The starting design is an antibody Fv set against a bacterial ArsR family transcriptional regulator. Every structure here is a computed model, and every binding outcome is predicted rather than measured.

Target: MKIIEIMKVLGDENRLRILNLLYNSDLLCVCDIEEVLKLSQSNTSRHLNKLKILNLINSEKKAQWVYYNINRKKLEKYTFIGEILKNLNDEIFKKDVRNLKIYLKNKKKC

Starting design: VH: QVQLVQSGAELKKPGASVKLSCKASGYTFTFPDVSWVKQATGQGLEWIGEIIPNYGITYYNEKFKGRATLTADKSTSTAYMELRSLRSEDSAVYFCARDINFITFDIWGTGTTVTVSS VL: DIQMTQSPSSLSASVGDRVTITCKASDHIKKKLAWYQQKPGQAPRLLISGASTLQTGVPSRFSGSGTGKDYTLTISSLQPEDFATYYCQQSKELTITFGGGTKVEIK

Modelled complex:
């Protein structure tokens, strides 16, 4: 895996916001991410595909829905990624996680 | 393998403070909420509050707001609850619990008994 | 806050009995309901989440149902290890509340 490709992926604000949501949760579907971040479905799916191609996230089918989570084995191998995610202290990232919690408490099933 | 290990029993006088600890192991501590739950002898369960450990975001039951303070230390994977101005009615077992799905408490700590006696 | 009214407060039953415990919310909770089992001197144990989803490792004799304000825990054939206190819990609002508990005792 090329380090420069990882750095390019982590350098996009919306991809980093998506990765942060997945780091701070168990499983999320596309609609969860769209609603919390107020991103379009196509924009969200594009970012998820880029993250999946680099194996930063996994996908899992449950019933008829596709769910995503952080690839924790990847973070164990490339510990600097986890350190970046632990230190996303800017207000936008904190607000995203606060909004995620509120959303999940009121969410119907995907 | 996933565990929440709580600190030992506390004996306190009225007006004192107590700080209870809850050490997590076997999972990524920054991700799930940690809630605290009170159970007085012969009573039901009463939620005190919760913390999102990665950001220190807290939510309190209004009944405990102002007397309870929830904190977390990411470096030691430990959540804390401090309860100030203790009264005899604060005598209870205090549990910490993990909420991985934001709906339910799937892992509970062992509980810490706090006794407040004059 | 959403109040959870649990009934009965206690019951006596024999091994093999079918046991039904109910929990009524003061407002609609959209199946944001969990059931816990607690034995004396122990922490609560999650049995059911989302009103009806059985936690891994929980025997299939436990089942949950309900919608809106009214929820039920059923034990289809009571076993010796099932004598305990049971609690419901709502998480629809940020303030979490529990039912008052149901003590299931040996007859």
């Amino acid at each position: 895996m090329k380090i420069i490709e990882i750095m390019k992926v982590l350098g996009d604000e919306n991809r980093l916001r998506i990765l942060n949501l997945l780091y701070n949760s168990d499983l999320l579907c596309v609609c969860d991410i769209e609603e919390v971040l107020k991103l379009s479905q196509s924009n969200t799916s594009r970012h998820l595909n880029k993250l999946k191609i680099l194996n930063l996230i996994n996908s899992e089918k449950k019933a008829q829905w596709v769910y995503y989570n952080i690839n924790r084995k990847k973070l164990e191998k490339y510990t600097f990624i986890g350190e970046i995610l632990k230190n996303l202290n800017d207000e936008i990232f904190k607000k995203d996680v606060r909004n995620l919690k509120i959303y999940l408490k009121n969410k119907k099933k995907c | 393998q996933v565990q929440l290990v709580q600190s030992g029993a506390e004996l306190k006088k009225p007006g004192a403070s107590v700080k209870l600890s809850c050490k997590a192991s076997g999972y990524t501590f920054t991700f799930p909420d940690v809630s605290w739950v009170k159970q007085a002898t012969g009573q039901g369960l009463e939620w005190i509050g919760e913390i999102i450990p990665n950001y220190g975001i807290t939510y309190y039951n209004e009944k405990f707001k102002g007397r309870a303070t929830l904190t977390a230390d990411k470096s030691t994977s430990t959540a804390y609850m401090e309860l100030r101005s203790l009264r005899s009615e604060d005598s209870a077992v205090y549990f910490c619990a993990r909420d991985i799905n934001f709906i339910t408490f799937d892992i509970w700590g062992t509980g810490t008994t706090v006794t407040v006696s004059s | 806050d959403i109040q959870m009214t649990q009934s009965p407060s206690s019951l006596s039953a024999s091994v093999g009995d079918r046991v039904t415990i109910t929990c009524k919310a003061s407002d609609h909770i959209k199946k944001k309901l969990a059931w816990y089992q607690q034995k004396p001197g122990q922490a609560p144990r999650l049995l059911i989440s989302g009103a009806s989803t059985l936690q891994t490792g929980v025997p299939s004799r436990f089942s949950g149902s309900g919608t809106g304000k009214d929820y039920t825990l059923t034990i289809s054939s009571l076993q010796p290890e099932d004598f305990a206190t049971y609690y419901c819990q709502q998480s629809k609002e940020l303030t979490i509340t529990f039912g008052g508990g149901t003590k299931v005792e040996i007859k």

Numbering is sequential along each chain. Binder residues carry a VH or VL label; unlabelled residues are the target's.

VH F31 rests on N24, S25 and D26, while VH Y55 lies against helix residues K94 and V97. VH D33 and VH E50 form salt bridges with K101, which VH Y59 and VH F102 flank. VL reaches K105 and K107.

## Candidate 1

Q: Do P to R at VH position 32 and K to A at VL position 92 affect binding at all?

A: Not really; the prediction is neutral, and the parent sequence stays. VH R32 forms a salt bridge with D26 where proline had no steady contact, and VL A92 gives up a faint touch on N106. Lost contacts with N24 and K94 may offset the bridge.

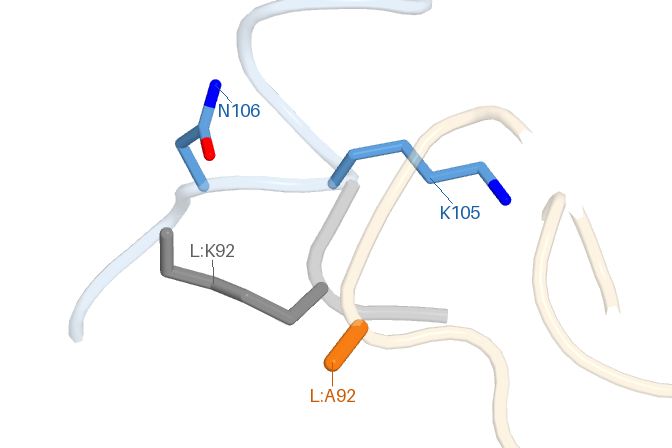
K to A at VL position 92 is shown near K105 and N106, with the old side chain gray, the new orange and target residues blue. Each close-up shows one of several predicted models, with close polar atoms joined by dashes; the text counts only contacts that most of the models share.

## Candidate 2

Q: Would adopting F to M at VH position 31 and I to Y at VL position 96 improve our hit?

A: No, a large setback is predicted. The ring covering N24 through D26 disappears, and a bulkier residue arrives near K105. The complex cannot be modelled reliably, so the cause stays open.

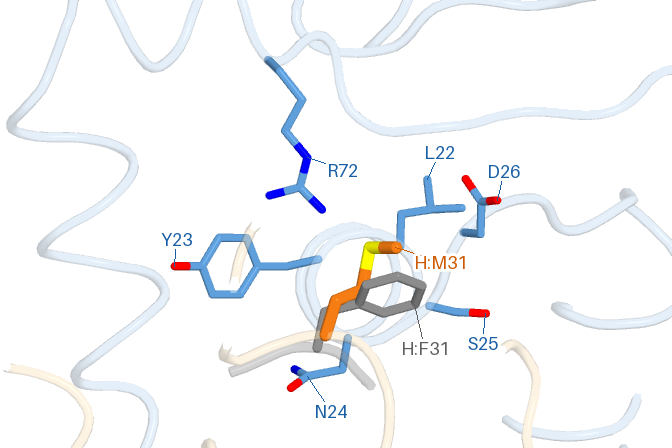
F to M at VH position 31 appears beside Y23, N24, S25 and D26.

## Candidate 3

Q: Do F to L at VH position 31 and F to M at VH position 102 hurt binding?

A: Yes, predicted binding suffers. The rings lay against the N24 loop and against K101 and L104, respectively. Nonaromatic replacements may fit less well, though their placement is uncertain.

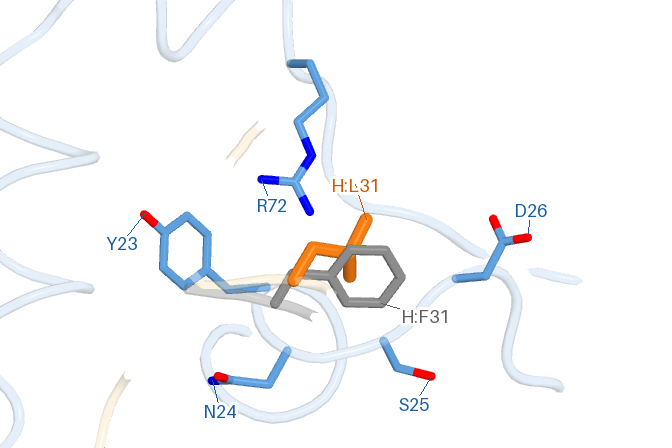
F to L at VH position 31 appears beside N24, S25 and D26.

## Candidate 4

Q: Do T to Q at VH position 28 and I to L at VH position 57 give better affinity than the parent sequence has?

A: No, predicted affinity is poorer. VH T28 touched Y23 and hydrogen-bonded to R72; VH I57 leaned on K94 and R98. Both changes preserve polarity but alter shape, and no dependable model shows which matters.

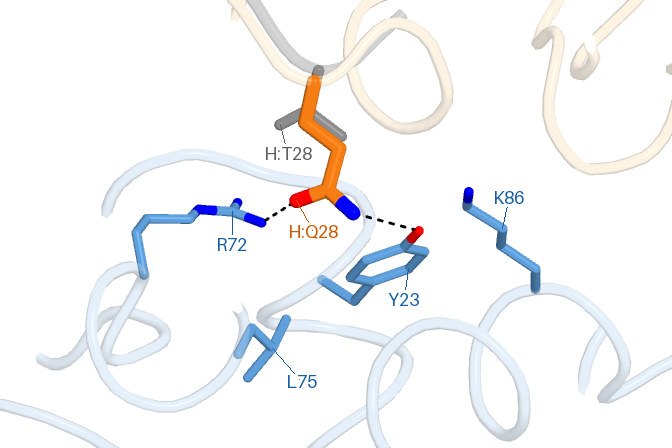
T to Q at VH position 28 appears near Y23 and R72.

## Candidate 5

Q: Is affinity likely to rise or fall with F to M at VH position 31, P to R at VH position 32 and S to G at VL position 91?

A: It is predicted to rise greatly, and this becomes the parent sequence. Flexible VH M31 settles against Y23, I70 and R72, away from the phenylalanine's old site. VH R32 hydrogen-bonds to the S25 backbone, despite the nearby positive charge of R72. VL G91 makes a backbone hydrogen bond to K105, which serine only grazed.

VH N54 also switches from N24 to the L85 backbone, and VH D33 loses its bridge to K101. Both VH changes appeared earlier without a gain, so the combination or the glycine may be responsible.

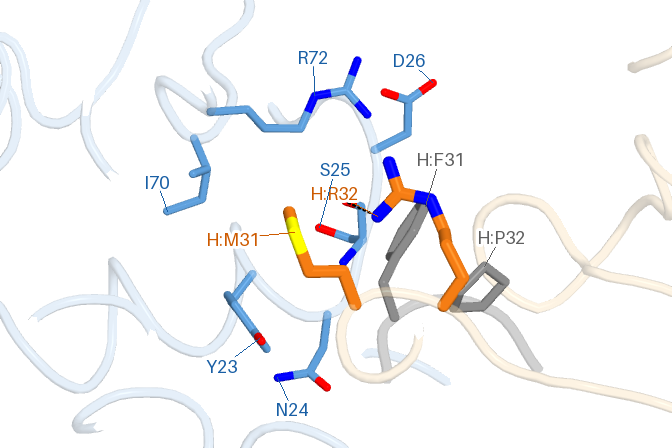
F to M at VH position 31 and P to R at VH position 32 appear with Y23, S25, I70 and R72.

## Candidate 6

Q: Does binding respond to Y to L at VH positions 55 and 59, plus I to K at VH position 103?

A: Yes, predicted binding weakens sharply. VH Y55 covered F93, K94 and V97, VH Y59 flanked K101, and VH I103 met K105. Lost rings and repulsion between lysines are plausible causes, but the new arrangement is unresolved.

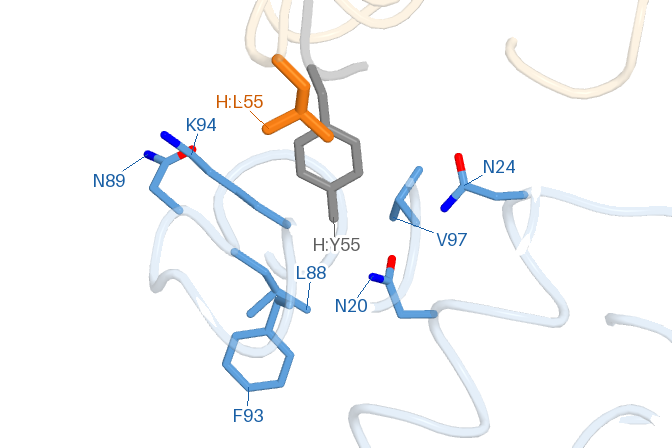
Y to L at VH position 55 appears with N20, F93, K94 and V97.

## Candidate 7

Q: Would taking Y to F at VH position 55 and F to A at VH position 102 improve our hit?

A: No, the models indicate a major setback. VH F55 keeps the ring's packing but loses hydrogen bonds to N20 and the L88 backbone. VH A102 keeps its backbone bond to K105 but no longer reaches L100 or L104. Uncovering those leucines may be costly, though neither change is isolated.

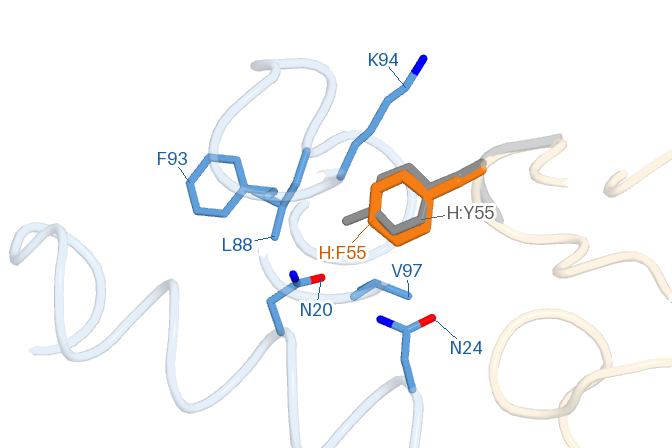
Y to F at VH position 55 appears with N20, L88, F93 and V97.

## Candidate 8

Q: Is binding hurt by R to E at VH position 32, Y to F at VH position 59 and L to I at VL position 94?

A: Yes, severely, by prediction. VH R32 bonded to the S25 backbone, and the other two residues bordered K101. Glutamate might be repelled by D26, but no trustworthy structure confirms this.

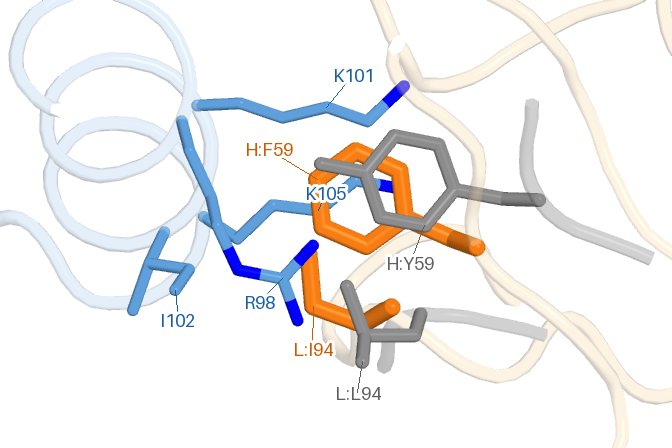
L to I at VL position 94 and Y to F at VH position 59 appear with K101 and K105.

## Candidate 9

Q: Do N to A at VH position 54 and K to R at VL position 32 raise affinity?

A: No, expected affinity is far poorer. Alanine lacks the amide of VH N54, which bonded to the L85 backbone. Arginine keeps the charge of VL K32 but may not reproduce its bonds to the L104 and K107 backbones. The new contacts cannot be established.

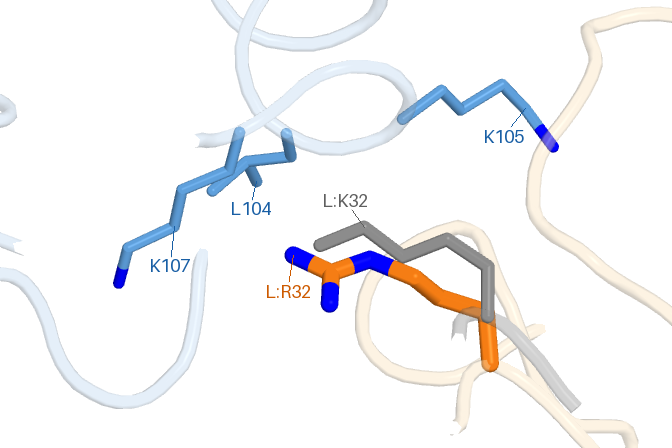
K to R at VL position 32 appears with L104, K105 and K107.

## Candidate 10

Q: Should we expect a gain or loss from T to A at VH position 28, I to F at VH position 57 and I to L at VH position 103?

A: A large affinity loss is predicted. VH T28 only brushed Y23, whereas VH I57 rested on R98 and VH I103 on K105. The added ring could crowd the helix, though the modelling leaves its position uncertain.

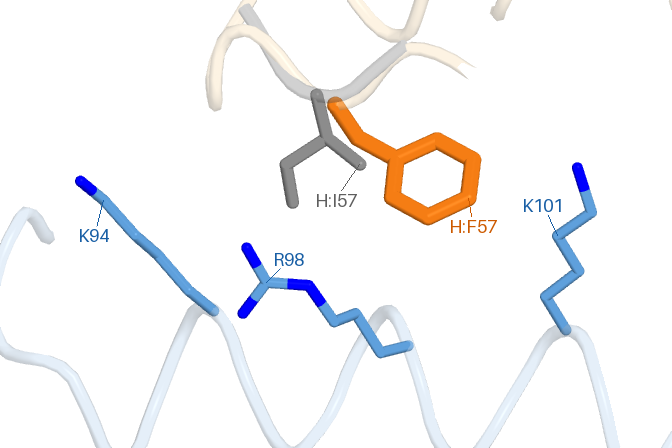
I to F at VH position 57 is overlaid on the parent's pose, near K94, R98 and K101.

## Candidate 11

Q: Do Y to F at VH position 55 and E to S at VL position 93 do anything to binding?

A: Yes, they strengthen predicted binding, and both join the parent sequence. VH F55 stays on F93, K94 and V97 without the hydroxyl's bonds, and VH I57 regains K94. VL S93 preserves the backbone bond to K105. These contacts do not clearly explain the gain, but they suggest the hydroxyl is dispensable and implicate VH A102 in candidate 7.

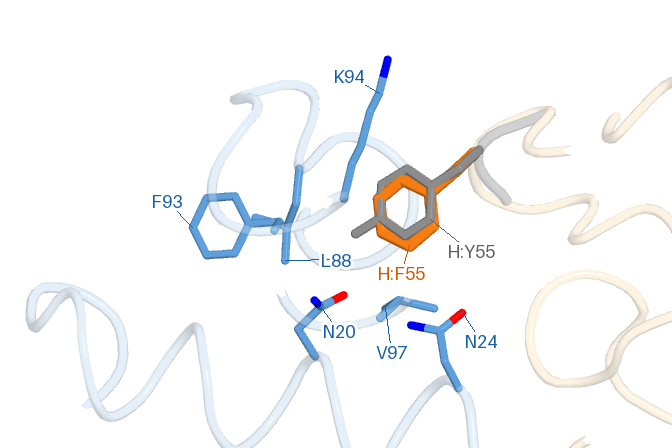
Y to F at VH position 55 appears with F93, K94 and V97.

## Candidate 12

Q: Would our hit improve with F to L at VH position 55 and K to E at VL position 32?

A: No, a steep setback is predicted, with no reliable placement. Leucine offers F93 and V97 less surface, and glutamate cannot donate lysine's hydrogen bonds to the L104 and K107 backbones. Either could be responsible.

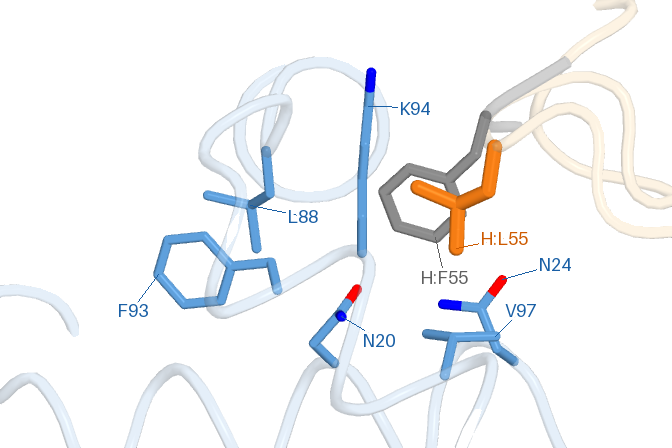
F to L at VH position 55 appears with F93, K94 and V97.

## Candidate 13

Q: Do T to I at VH position 28 and I to R at VH position 100 hurt binding?

A: No, predicted binding is essentially unchanged, and neither is kept. VH I28 remains peripheral. VH R100 reaches D26, unlike isoleucine, but VH N101 lets go of D26 and L104, perhaps an even trade.

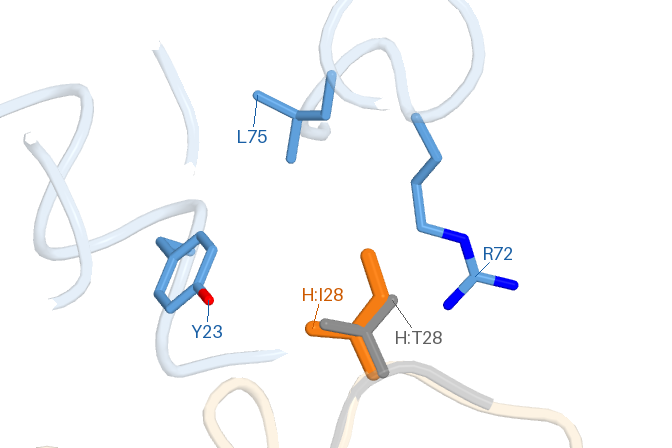
T to I at VH position 28 appears near Y23, R72 and L75.

## Candidate 14

Q: Is affinity better with K to N at VL position 92 and I to L at VL position 96?

A: No, computed affinity is much poorer. VL N92 loses lysine's hydrogen bond and packing with N106, while VL L96 skims K105 as isoleucine did. These modest differences do not fully explain the drop.

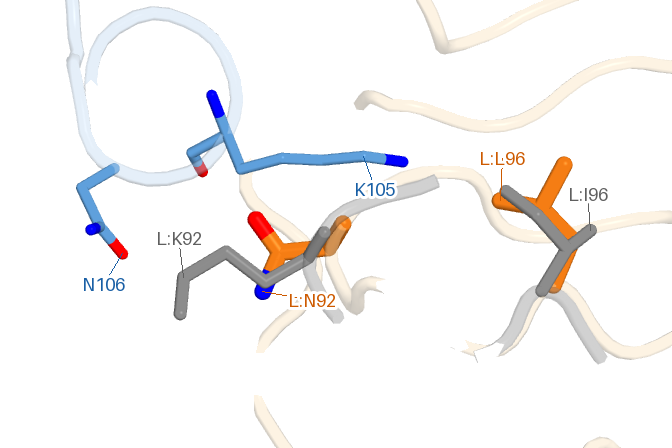
K to N at VL position 92 and I to L at VL position 96 appear with K105 and N106.

## Candidate 15

Q: Is affinity likely to rise or fall with T to I at VH position 28 and I to L at VH position 103?

A: Likely neither; predicted affinity holds, and the parent sequence stays. VH I28 hardly engages the target. VH L103 sits more firmly against K105 than isoleucine, without evident benefit.

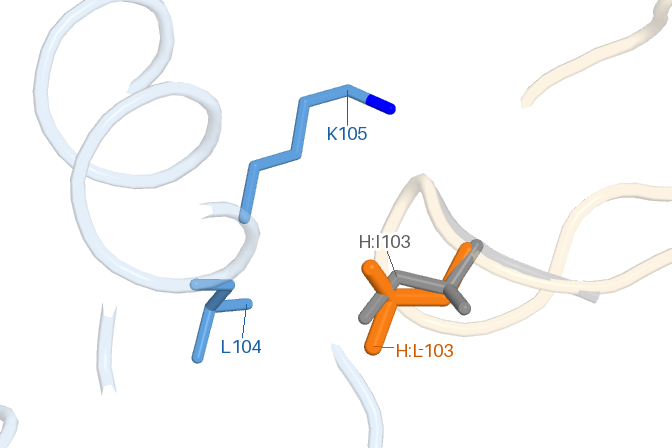
I to L at VH position 103 appears with L104 and K105.

## Candidate 16

Q: Do I to L at VH position 103 and I to Y at VL position 96 alter binding?

A: Not really; they are predicted neutral and left behind. Both now press against K105, tyrosine adds a hydrogen bond to it, and VH D33 regains K101. VH R32 and VH N101 lose contacts with D26, possibly cancelling those gains.

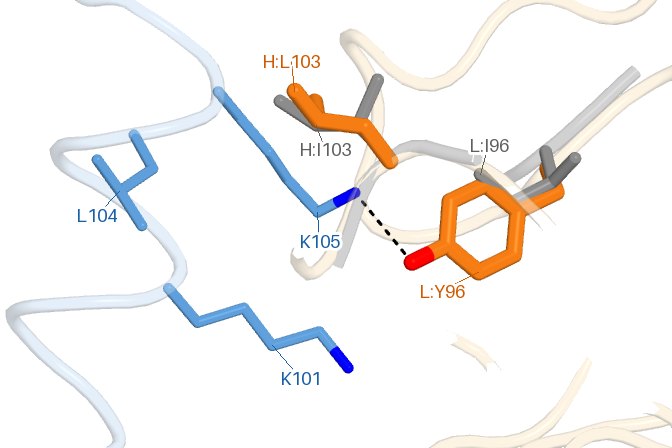
I to L at VH position 103 and I to Y at VL position 96 appear with K101, L104 and K105.

## Candidate 17

Q: Would adopting F to A at VH position 102 and L to V at VL position 94 improve our hit?

A: No, it is a predicted setback. VH A102 again abandons L100 and L104, and the shorter VL V94 withdraws from K101 and scarcely reaches K105. Reduced hydrophobic packing is the likely cause.

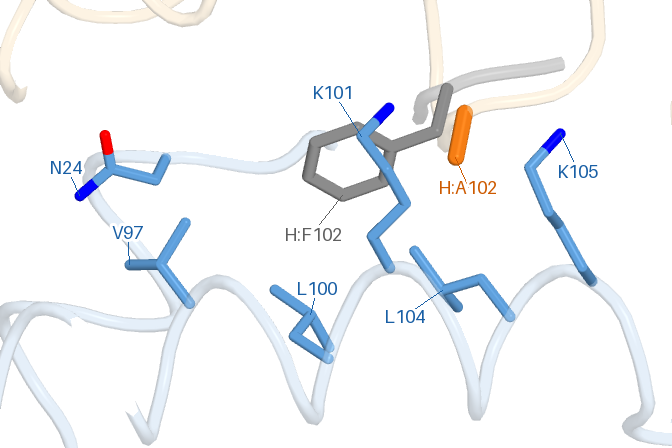
F to A at VH position 102 appears with L100, K101, L104 and K105.

## Candidate 18

Q: Do I to R at VH position 100, K to A at VL position 92 and I to Y at VL position 96 hurt binding?

A: No, modelled binding is about the same, and the parent sequence stays. VH R100 takes over the D26 salt bridge from VH R32, and VL Y96 hydrogen-bonds to K105. VL A92 loses N106, so that contact appears replaceable.

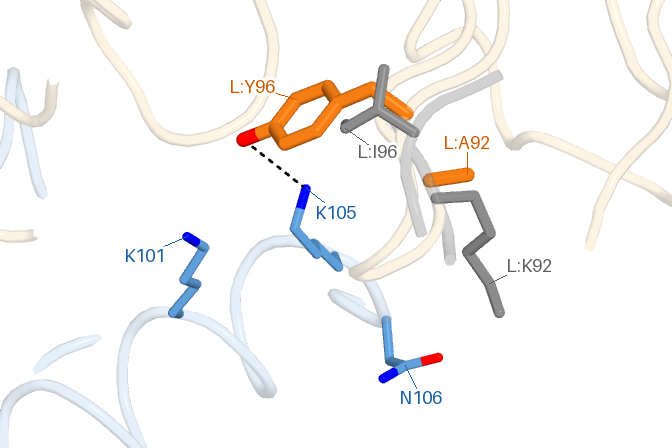
K to A at VL position 92 and I to Y at VL position 96 appear with K101, K105 and N106.

## The resulting design

Candidate 11 is the best overall, with far better predicted binding than the start. It carries VH M31, VH R32, VH F55, VL G91 and VL S93.

Final design: VH: QVQLVQSGAELKKPGASVKLSCKASGYTFTMRDVSWVKQATGQGLEWIGEIIPNFGITYYNEKFKGRATLTADKSTSTAYMELRSLRSEDSAVYFCARDINFITFDIWGTGTTVTVSS VL: DIQMTQSPSSLSASVGDRVTITCKASDHIKKKLAWYQQKPGQAPRLLISGASTLQTGVPSRFSGSGTGKDYTLTISSLQPEDFATYYCQQGKSLTITFGGGTKVEIK

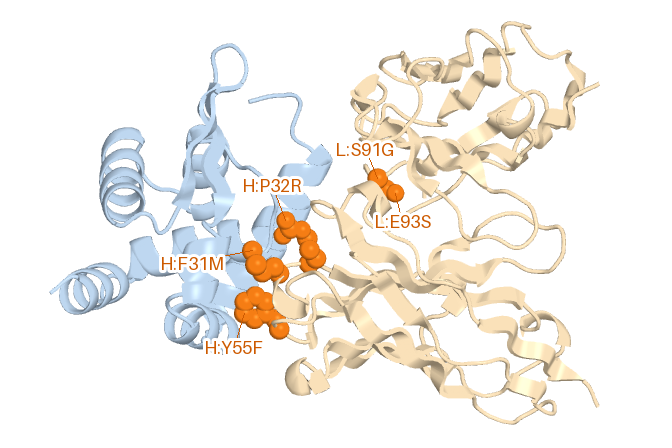
The whole complex shows the target in pale blue, the binder in pale orange and changed side chains as orange spheres.

The predictions favor aromatic rings at VH position 55, over F93, K94 and V97, and at VH position 102, over L100, K101 and L104. They favor methionine at VH position 31 against Y23 and I70, together with arginine at VH position 32 beside D26 and glycine at VL position 91. In the favored model, K101 pairs with acidic VH E50 and is flanked by VH Y59 and VL L94, while K105 bonds to the binder's backbone. Polar VH N54 and VL K32 hold the target's backbone.

Because changes came in groups, individual preferences are inferences. The predictions argue against removing the rings at VH positions 55 and 102, putting an acid at position 32 of either chain, or assuming that a similar side chain is a safe substitute. Extra contacts with D26 or K105 bring no predicted gain when existing ones are lost in exchange.